# Nanobody replacements against YbaQ

The target is YbaQ, a putative HTH-type transcriptional regulator from bacteria.

Target sequence: MARLPTHRPPTHPGEILREEFLKPLGMTQRELASRIGVSYPRVNELVQGKRGMTPDTALRLARLFGTTPEFWLQGQLHWDLYHAMHSRKAKAIEKIKPLAVA

Starting nanobody, numbered sequentially: QVQLQESGGGLVQAGGSLRLSCAVSGISIINYVMYWYRQAPGKQRELVAIIFQNGNAFYADSAKGRFTISRDNTKNTVYLQMDNLKPEDTAVYYCNALTFGGSYWGQGTQVTVSS

The two are predicted to dock like this:
């Protein structure tokens, strides 16, 4: 039963791009870079999880593949929220008292 | 709870046709990239077809010209129309909904093509 639980990390958008798009389509990272008009290192760093999914990249991928840009950006959002929630700052965040309702 | 249920498989003679269905509950398929994969005994799972969120389709070389992926958003169902079937198409066929926390998979439906 695959869901987006808080107890395990979501998949990085770069891994989704590599495993669920490039591999099944038989497309190389260099071919992807050429088709979306970005440098090879930009694609490689994204696929390796060293670079985050940005709005510019999400728009380019959505145009190429027929996804929405929101698909990619929601993936990055889930990744970032998960890591923030499990960071050393999490206790400080939990200490913030919710605003009382009058 | 998300569930995918494949159906429509069976035994068919070479040259025949089958239409596979993947009935989905718990999510709306229009919001997901949907895949058909297949796996023959002793072989790795391989891509058959993709339907993207905008409705465009992609087909593996083995499926081009013979198979058609489609969807009915009202019935929340994805289809794979398989024509001119060959013995090498014999496999368990799986549908899959891609997510960033993991993928949802069905149990698969057996397709057997006799010569």

All structures and outcomes here are computed, not measured, with each effect judged by comparing predicted interfaces.

## Step 1: Leucine in place of Phe58 and Tyr104

What happens when the binder trades rings for leucines in CDR2 and CDR3?

Result: The pair scores below the starting design, which remains the current lead. Phe58 rests against target Leu25, while Tyr104 has no steady partner. The variant cannot be placed reliably. Reduced hydrophobic cover for Leu25 is one possible cause.

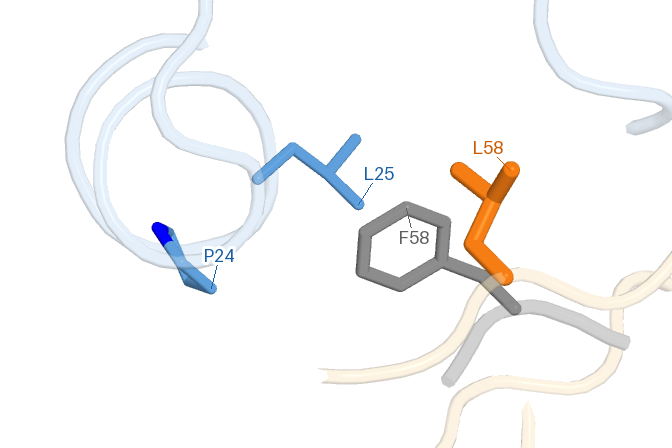
Leucine in place of Phe58 near target Pro24 and Leu25, with the old side chain gray, the new orange and the target blue. In every panel, a dashed line is a polar contact in that particular model; some don't hold up in repeat predictions, and the text doesn't count them.

## Step 2: Leucine in place of Phe52, isoleucine in place of Phe100

Can aliphatic side chains stand in for these CDR2 and CDR3 rings?

Result: This design scores below the current lead. Phe52 meets target Phe21 and Phe65. Phe100 lies against target Pro13, Ile16, Phe71, Trp72 and Gly75, and its backbone hydrogen-bonds to Thr11. No dependable pose emerges, and either loss of aromatic packing could be responsible.

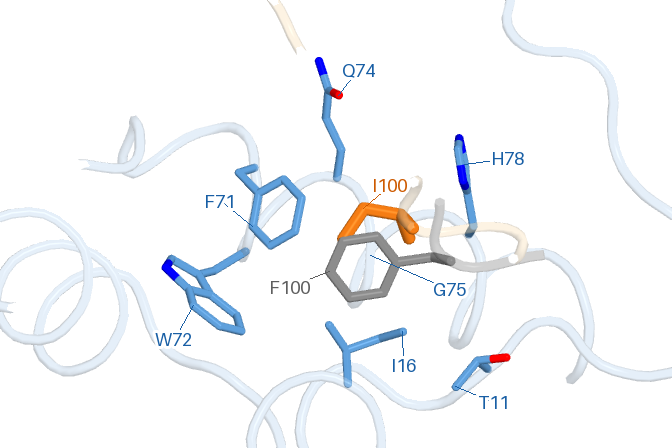
Isoleucine in place of Phe100, near target Ile16, Phe71 and Trp72.

## Step 3: Tyrosine in place of Val33, serine in place of Gln53

How does the binder fare with more bulk in CDR1 and less in CDR2?

Result: It scores below the current lead. Val33 only grazes target Phe21 and Thr67, whereas Gln53 contacts Thr67 and hydrogen-bonds to the Thr68 backbone. The new pose is uncertain; tyrosine may crowd the interface, or serine may fall short.

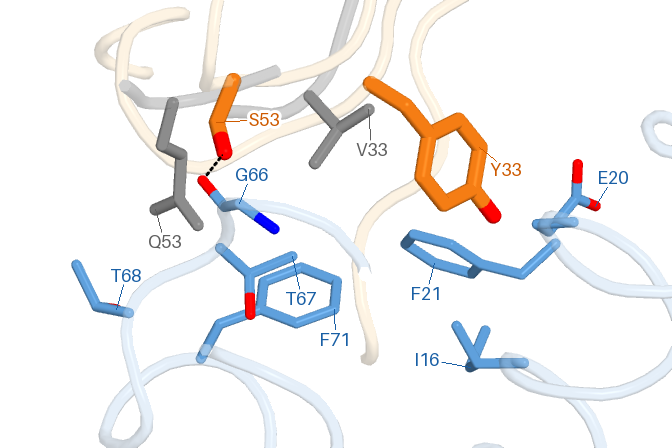
Tyrosine in place of Val33 and serine in place of Gln53, near target Phe21, Thr67 and Thr68.

## Step 4: Tyrosine in place of Leu98, glutamate in place of Tyr104

What do a polar ring and a negative charge do in CDR3?

Result: Together they score below the current lead. Leu98 nestles among target Ile16, Glu20, Phe21 and Phe71, where a rigid ring may not fit. Without a reliable pose, glutamate's part at the previously unengaged position 104 is unknown.

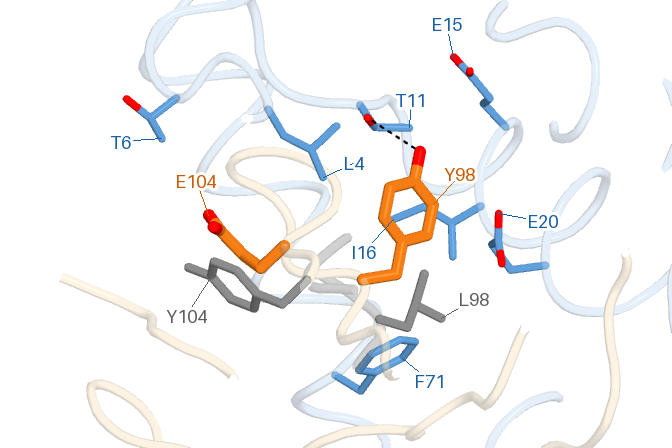
Tyrosine in place of Leu98 and glutamate in place of Tyr104, with target Ile16, Glu20 and Phe71.

## Step 5: Arginine in place of Ile50, phenylalanine in place of Leu98

How does a nonpolar CDR3 ring fare alongside a positive charge in CDR2?

Result: The variant scores below the current lead. Its placement is unresolved. Crowding at binder position 98 would fit both rings tried, but arginine also brings charge where Ile50 brushes the target's hydrophobic Leu25.

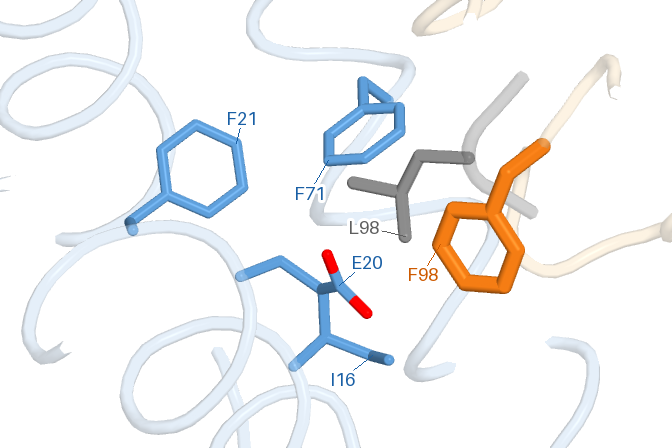
Phenylalanine in place of Leu98, near target Ile16, Glu20, Phe21 and Phe71.

## Step 6: Asparagine in place of Ser103, valine in place of Tyr104

Does changing these unengaged CDR3 residues matter?

Result: The design scores level with the current lead and is not kept. Asn103 hydrogen-bonds to target Glu20, while Val104 stays unengaged. Binder Phe100 gains target Gln74 and His78 but loses Pro13, Ile16 and its backbone-to-backbone bond with Thr11. Gains and losses apparently cancel.

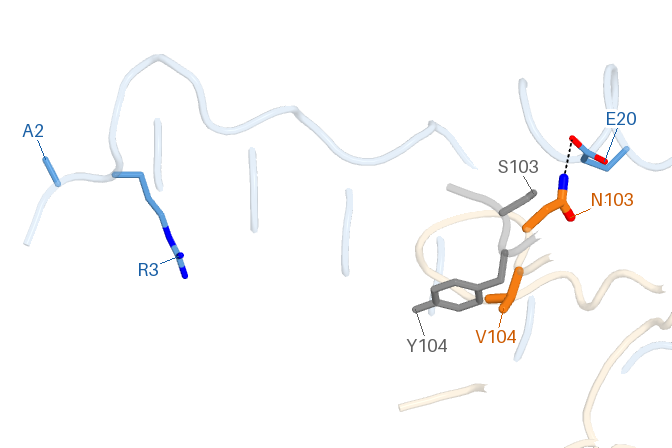
Asparagine in place of Ser103 and valine in place of Tyr104, with target Ala2, Arg3 and Glu20.

## Step 7: Glutamine in place of Tyr35, phenylalanine in place of Gly102

What follows from removing a CDR1 ring and adding one to CDR3?

Result: This combination scores below the current lead. Tyr35 hydrogen-bonds to the backbone of target Glu20, and Gly102 has no regular partner. No trustworthy pose remains. Glutamine may lack the reach, or phenylalanine may constrain the loop.

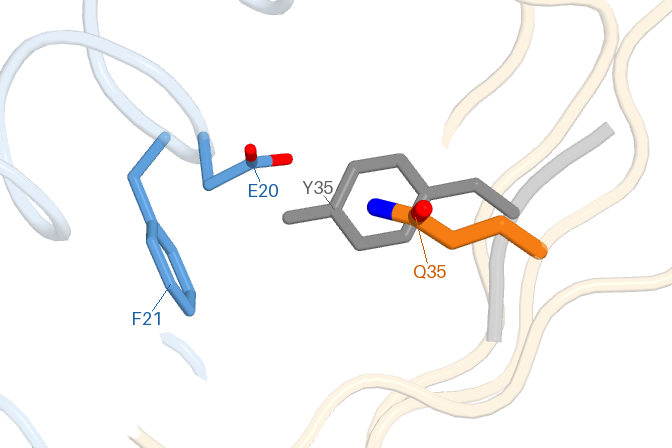
Glutamine in place of Tyr35, near target Glu20 and Phe21.

## Step 8: Valine in place of Gly102, glycine in place of Tyr104

Can CDR3's glycine be moved along the loop?

Result: The rearranged loop scores below the current lead. Neither original residue steadily touches the target, so contacts do not explain why the pose becomes uncertain. Glycine may allow a bend at 102 that valine and phenylalanine resist.

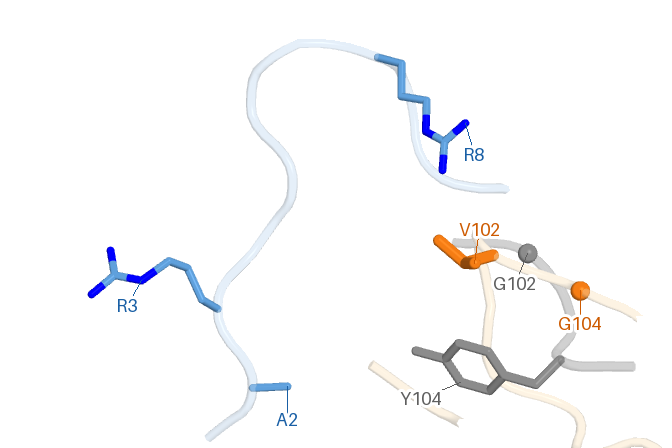
Valine in place of Gly102 and glycine in place of Tyr104, with target Ala2, Arg3 and Arg8.

## Step 9: Threonine in place of Val33, methionine in place of Phe100

What about a small polar residue in CDR1 and a flexible chain in CDR3?

Result: The pair scores about even with the current lead, which stays. Thr33, shaped like valine, still skims target Phe21 and Thr67. Met100 keeps target Ile16, Phe71, Trp72 and Gly75 but drops Pro13 and the Thr11 bonds, suggesting that those are dispensable.

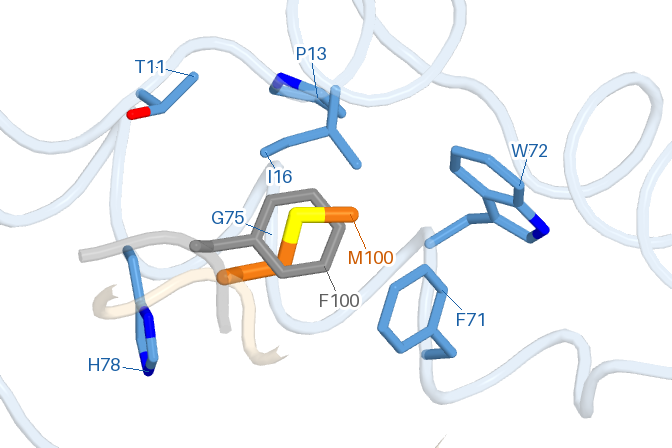
Methionine in place of Phe100, near target Ile16, Phe71, Trp72 and Gly75.

## Step 10: Proline in place of Phe100

How does CDR3 respond to a residue that restricts its backbone?

Result: Proline scores above the current lead and is carried forward. The pose shifts, and Pro100 touches only target Phe71 and Gln74, giving up the Thr11 bonds and most of phenylalanine's packing. A stiffer, better-seated loop may outweigh those losses.

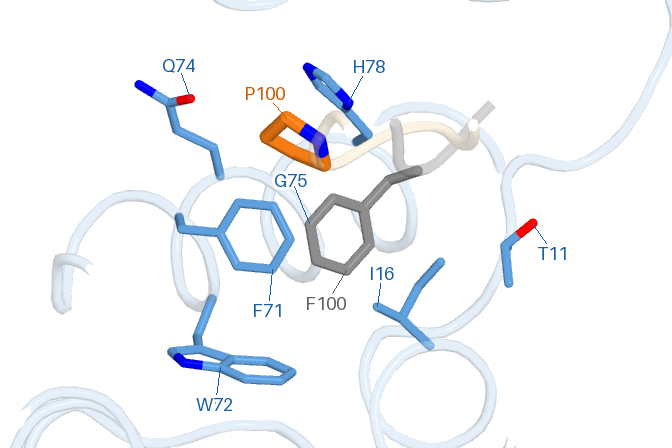
Proline in place of Phe100, near target Phe71 and Gln74.

## Step 11: Tyrosine in place of Phe58

Does a hydroxyl on this CDR2 ring make a difference?

Result: Tyrosine scores on a par with the current lead, so Phe58 stays. Both rings lean on target Leu25, and the hydroxyl finds no hydrogen-bond partner on the target.

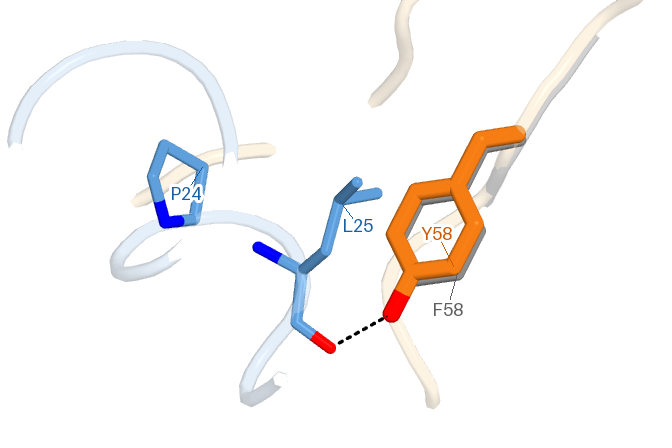
Tyrosine in place of Phe58, beside target Pro24 and Leu25.

## Step 12: Glycine in place of Thr99, phenylalanine in place of Gly101

What happens when both of Pro100's CDR3 neighbors change?

Result: This design scores far above the current lead and takes over. Gly101 merely brushed target Thr11 and His78; Phe101 presses against helical Gln74 and His78. Gly99, like threonine, hardly touches target Phe71, but binder Val33 now packs there. The ring plausibly adds buried surface while glycine eases the turn, though their contributions cannot be separated.

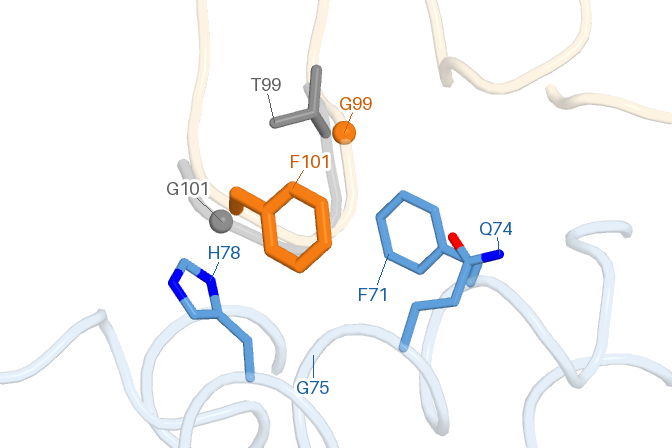
Glycine in place of Thr99 and phenylalanine in place of Gly101, near target Phe71, Gln74 and His78.

## Step 13: Histidine in place of Tyr35

Can another hydrogen-bonding ring serve in CDR1?

Result: Histidine scores far below the current lead. The bond to the target's Glu20 backbone disappears, His35 finds no steady partner, and binder Leu98 loses target Ile16. Tyrosine's long reach seems important, which also fits the glutamine variant.

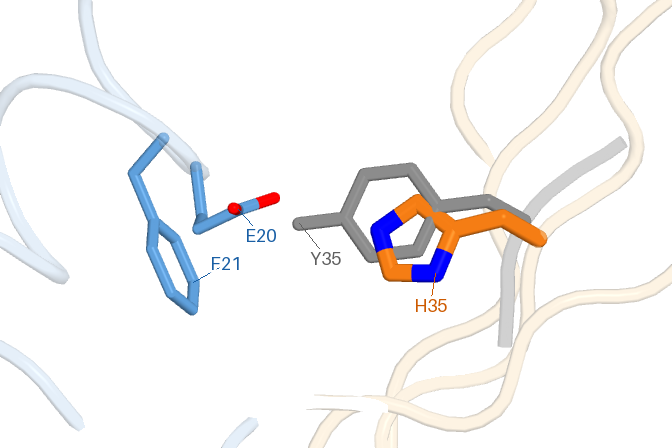
Histidine in place of Tyr35, near target Glu20 and Phe21.

## Step 14: Phenylalanine in place of Val33

With binder Val33 now against target Phe71, what does a larger hydrophobe do?

Result: The replacement scores far below the current lead. The complex has no convincing pose. Since threonine was tolerated and the tyrosine variant also fell, space here is probably tight.

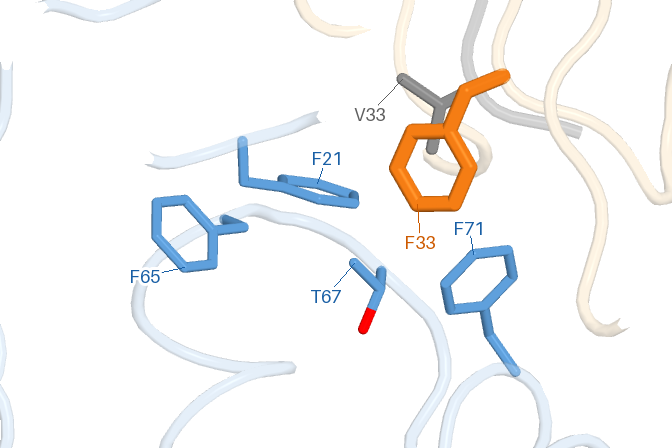
Phenylalanine in place of Val33, near target Phe21, Phe65, Thr67 and Phe71.

## Step 15: Tyrosine in place of Ile50, glutamine in place of Pro100

How do a CDR2 ring and a flexible CDR3 amide fare together?

Result: They score far below the current lead. In that lead, Ile50 contacts target Leu25, and Pro100 contacts Phe71 and Gln74. The variant's placement is unclear; crowding at 50, a loosened loop, or both may be responsible.

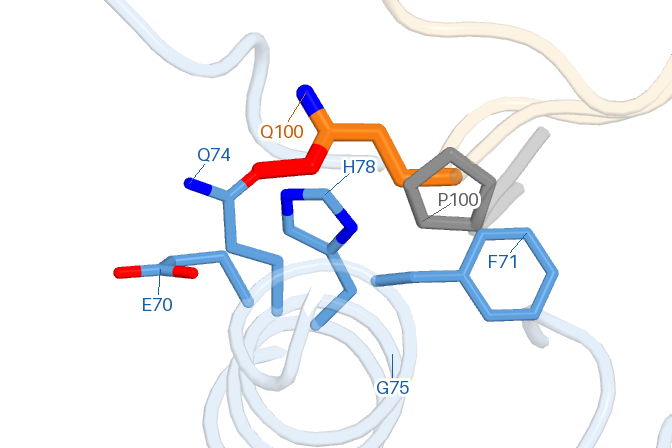
Glutamine in place of Pro100, near target Phe71 and Gln74.

## Step 16: Isoleucine in place of Ala57, valine in place of Leu98

What comes of enlarging a CDR2 residue while trimming one in CDR3?

Result: The pair scores above the current lead, and both replacements are kept. Ile57, like alanine, has no steady target contact. Val98 retains target Glu20 but releases Ile16, Phe21 and Phe71, while binder Phe101 gains target Gly75. Less bulk may let the loop settle, although Ile57 could contribute indirectly.

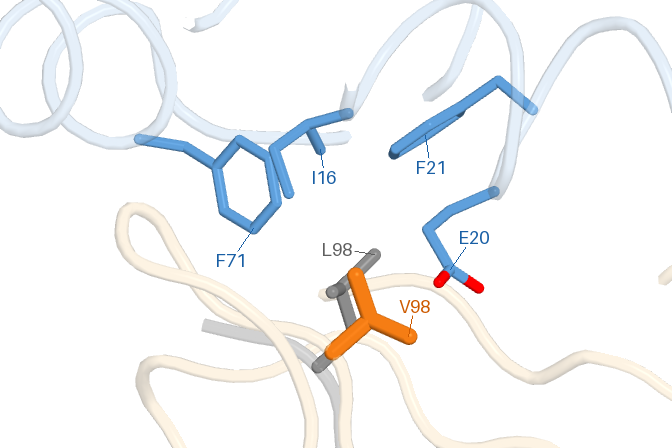
Valine in place of Leu98, near target Ile16, Glu20, Phe21 and Phe71.

## Step 17: Leucine in place of Val98, glycine in place of Phe101

What if these CDR3 positions return to their starting residues?

Result: The reversal scores below the current lead and is discarded. Leu98 regains target Ile16, Phe21 and Phe71. Gly101 forms a backbone hydrogen bond with target Thr11 but gives up Gln74, Gly75 and His78. Binder Gln53 picks up target Phe71, while Ile50 loses Leu25. The recovered contacts apparently cannot offset the losses.

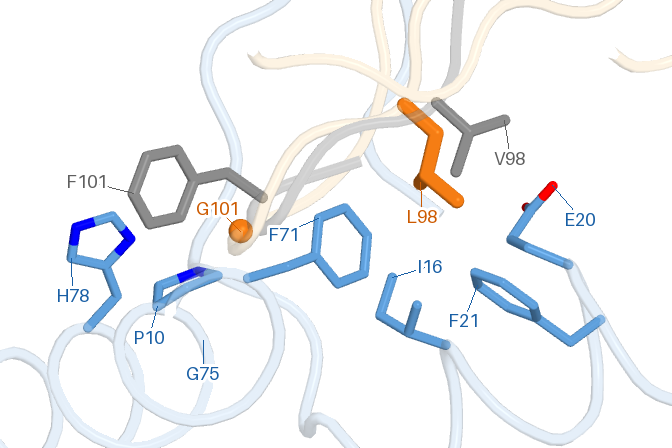
Leucine in place of Val98 and glycine in place of Phe101, with target Ile16, Phe71, Gly75 and His78.

## The final design

The best design comes from step 16, carrying Ile57, Val98, Gly99, Pro100 and Phe101. It scores far above the start, with a confidently predicted interface.

Final sequence: QVQLQESGGGLVQAGGSLRLSCAVSGISIINYVMYWYRQAPGKQRELVAIIFQNGNIFYADSAKGRFTISRDNTKNTVYLQMDNLKPEDTAVYYCNAVGPFGSYWGQGTQVTVSS

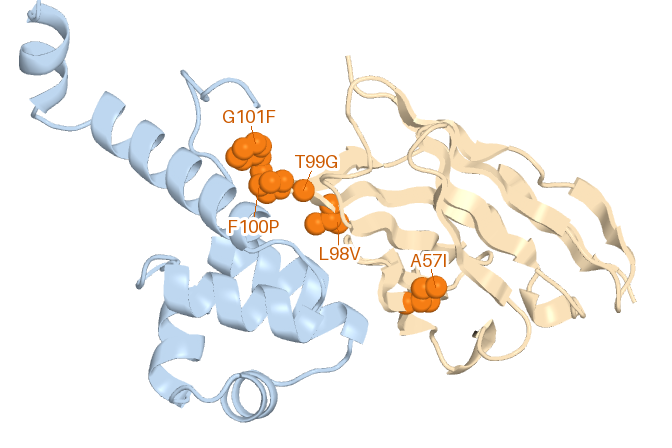
The final complex, with the target pale blue, the binder pale orange and side chains that differ from the start as orange spheres.

## What YbaQ wants from a binder

The predictions favor hydrophobic cover for the target's helices: binder Leu47 on Pro24, Ile50 and an aromatic residue at 58 on Leu25, and Phe52 on Phe21 and Phe65. Hydrogen bonds go to the target's backbone, from binder Tyr35 to Glu20, Gln53 to Gly66 and Thr68, and Asn54 to Gly66.

In CDR3, they favor compact Val98 against target Glu20, flexible Gly99, rigid Pro100 against Phe71 and Gln74, and aromatic Phe101 along Gln74, Gly75 and His78. Only proline's benefit is isolated. Binder position 33, facing target Phe71, appears to need a small side chain.

The predictions argue most clearly against a bulky ring at binder position 33 and against shortening Tyr35. Paired replacements also caution against rings at 98, large residues at 50 and losing Gly102. Extra contacts alone do not ensure a better predicted interface.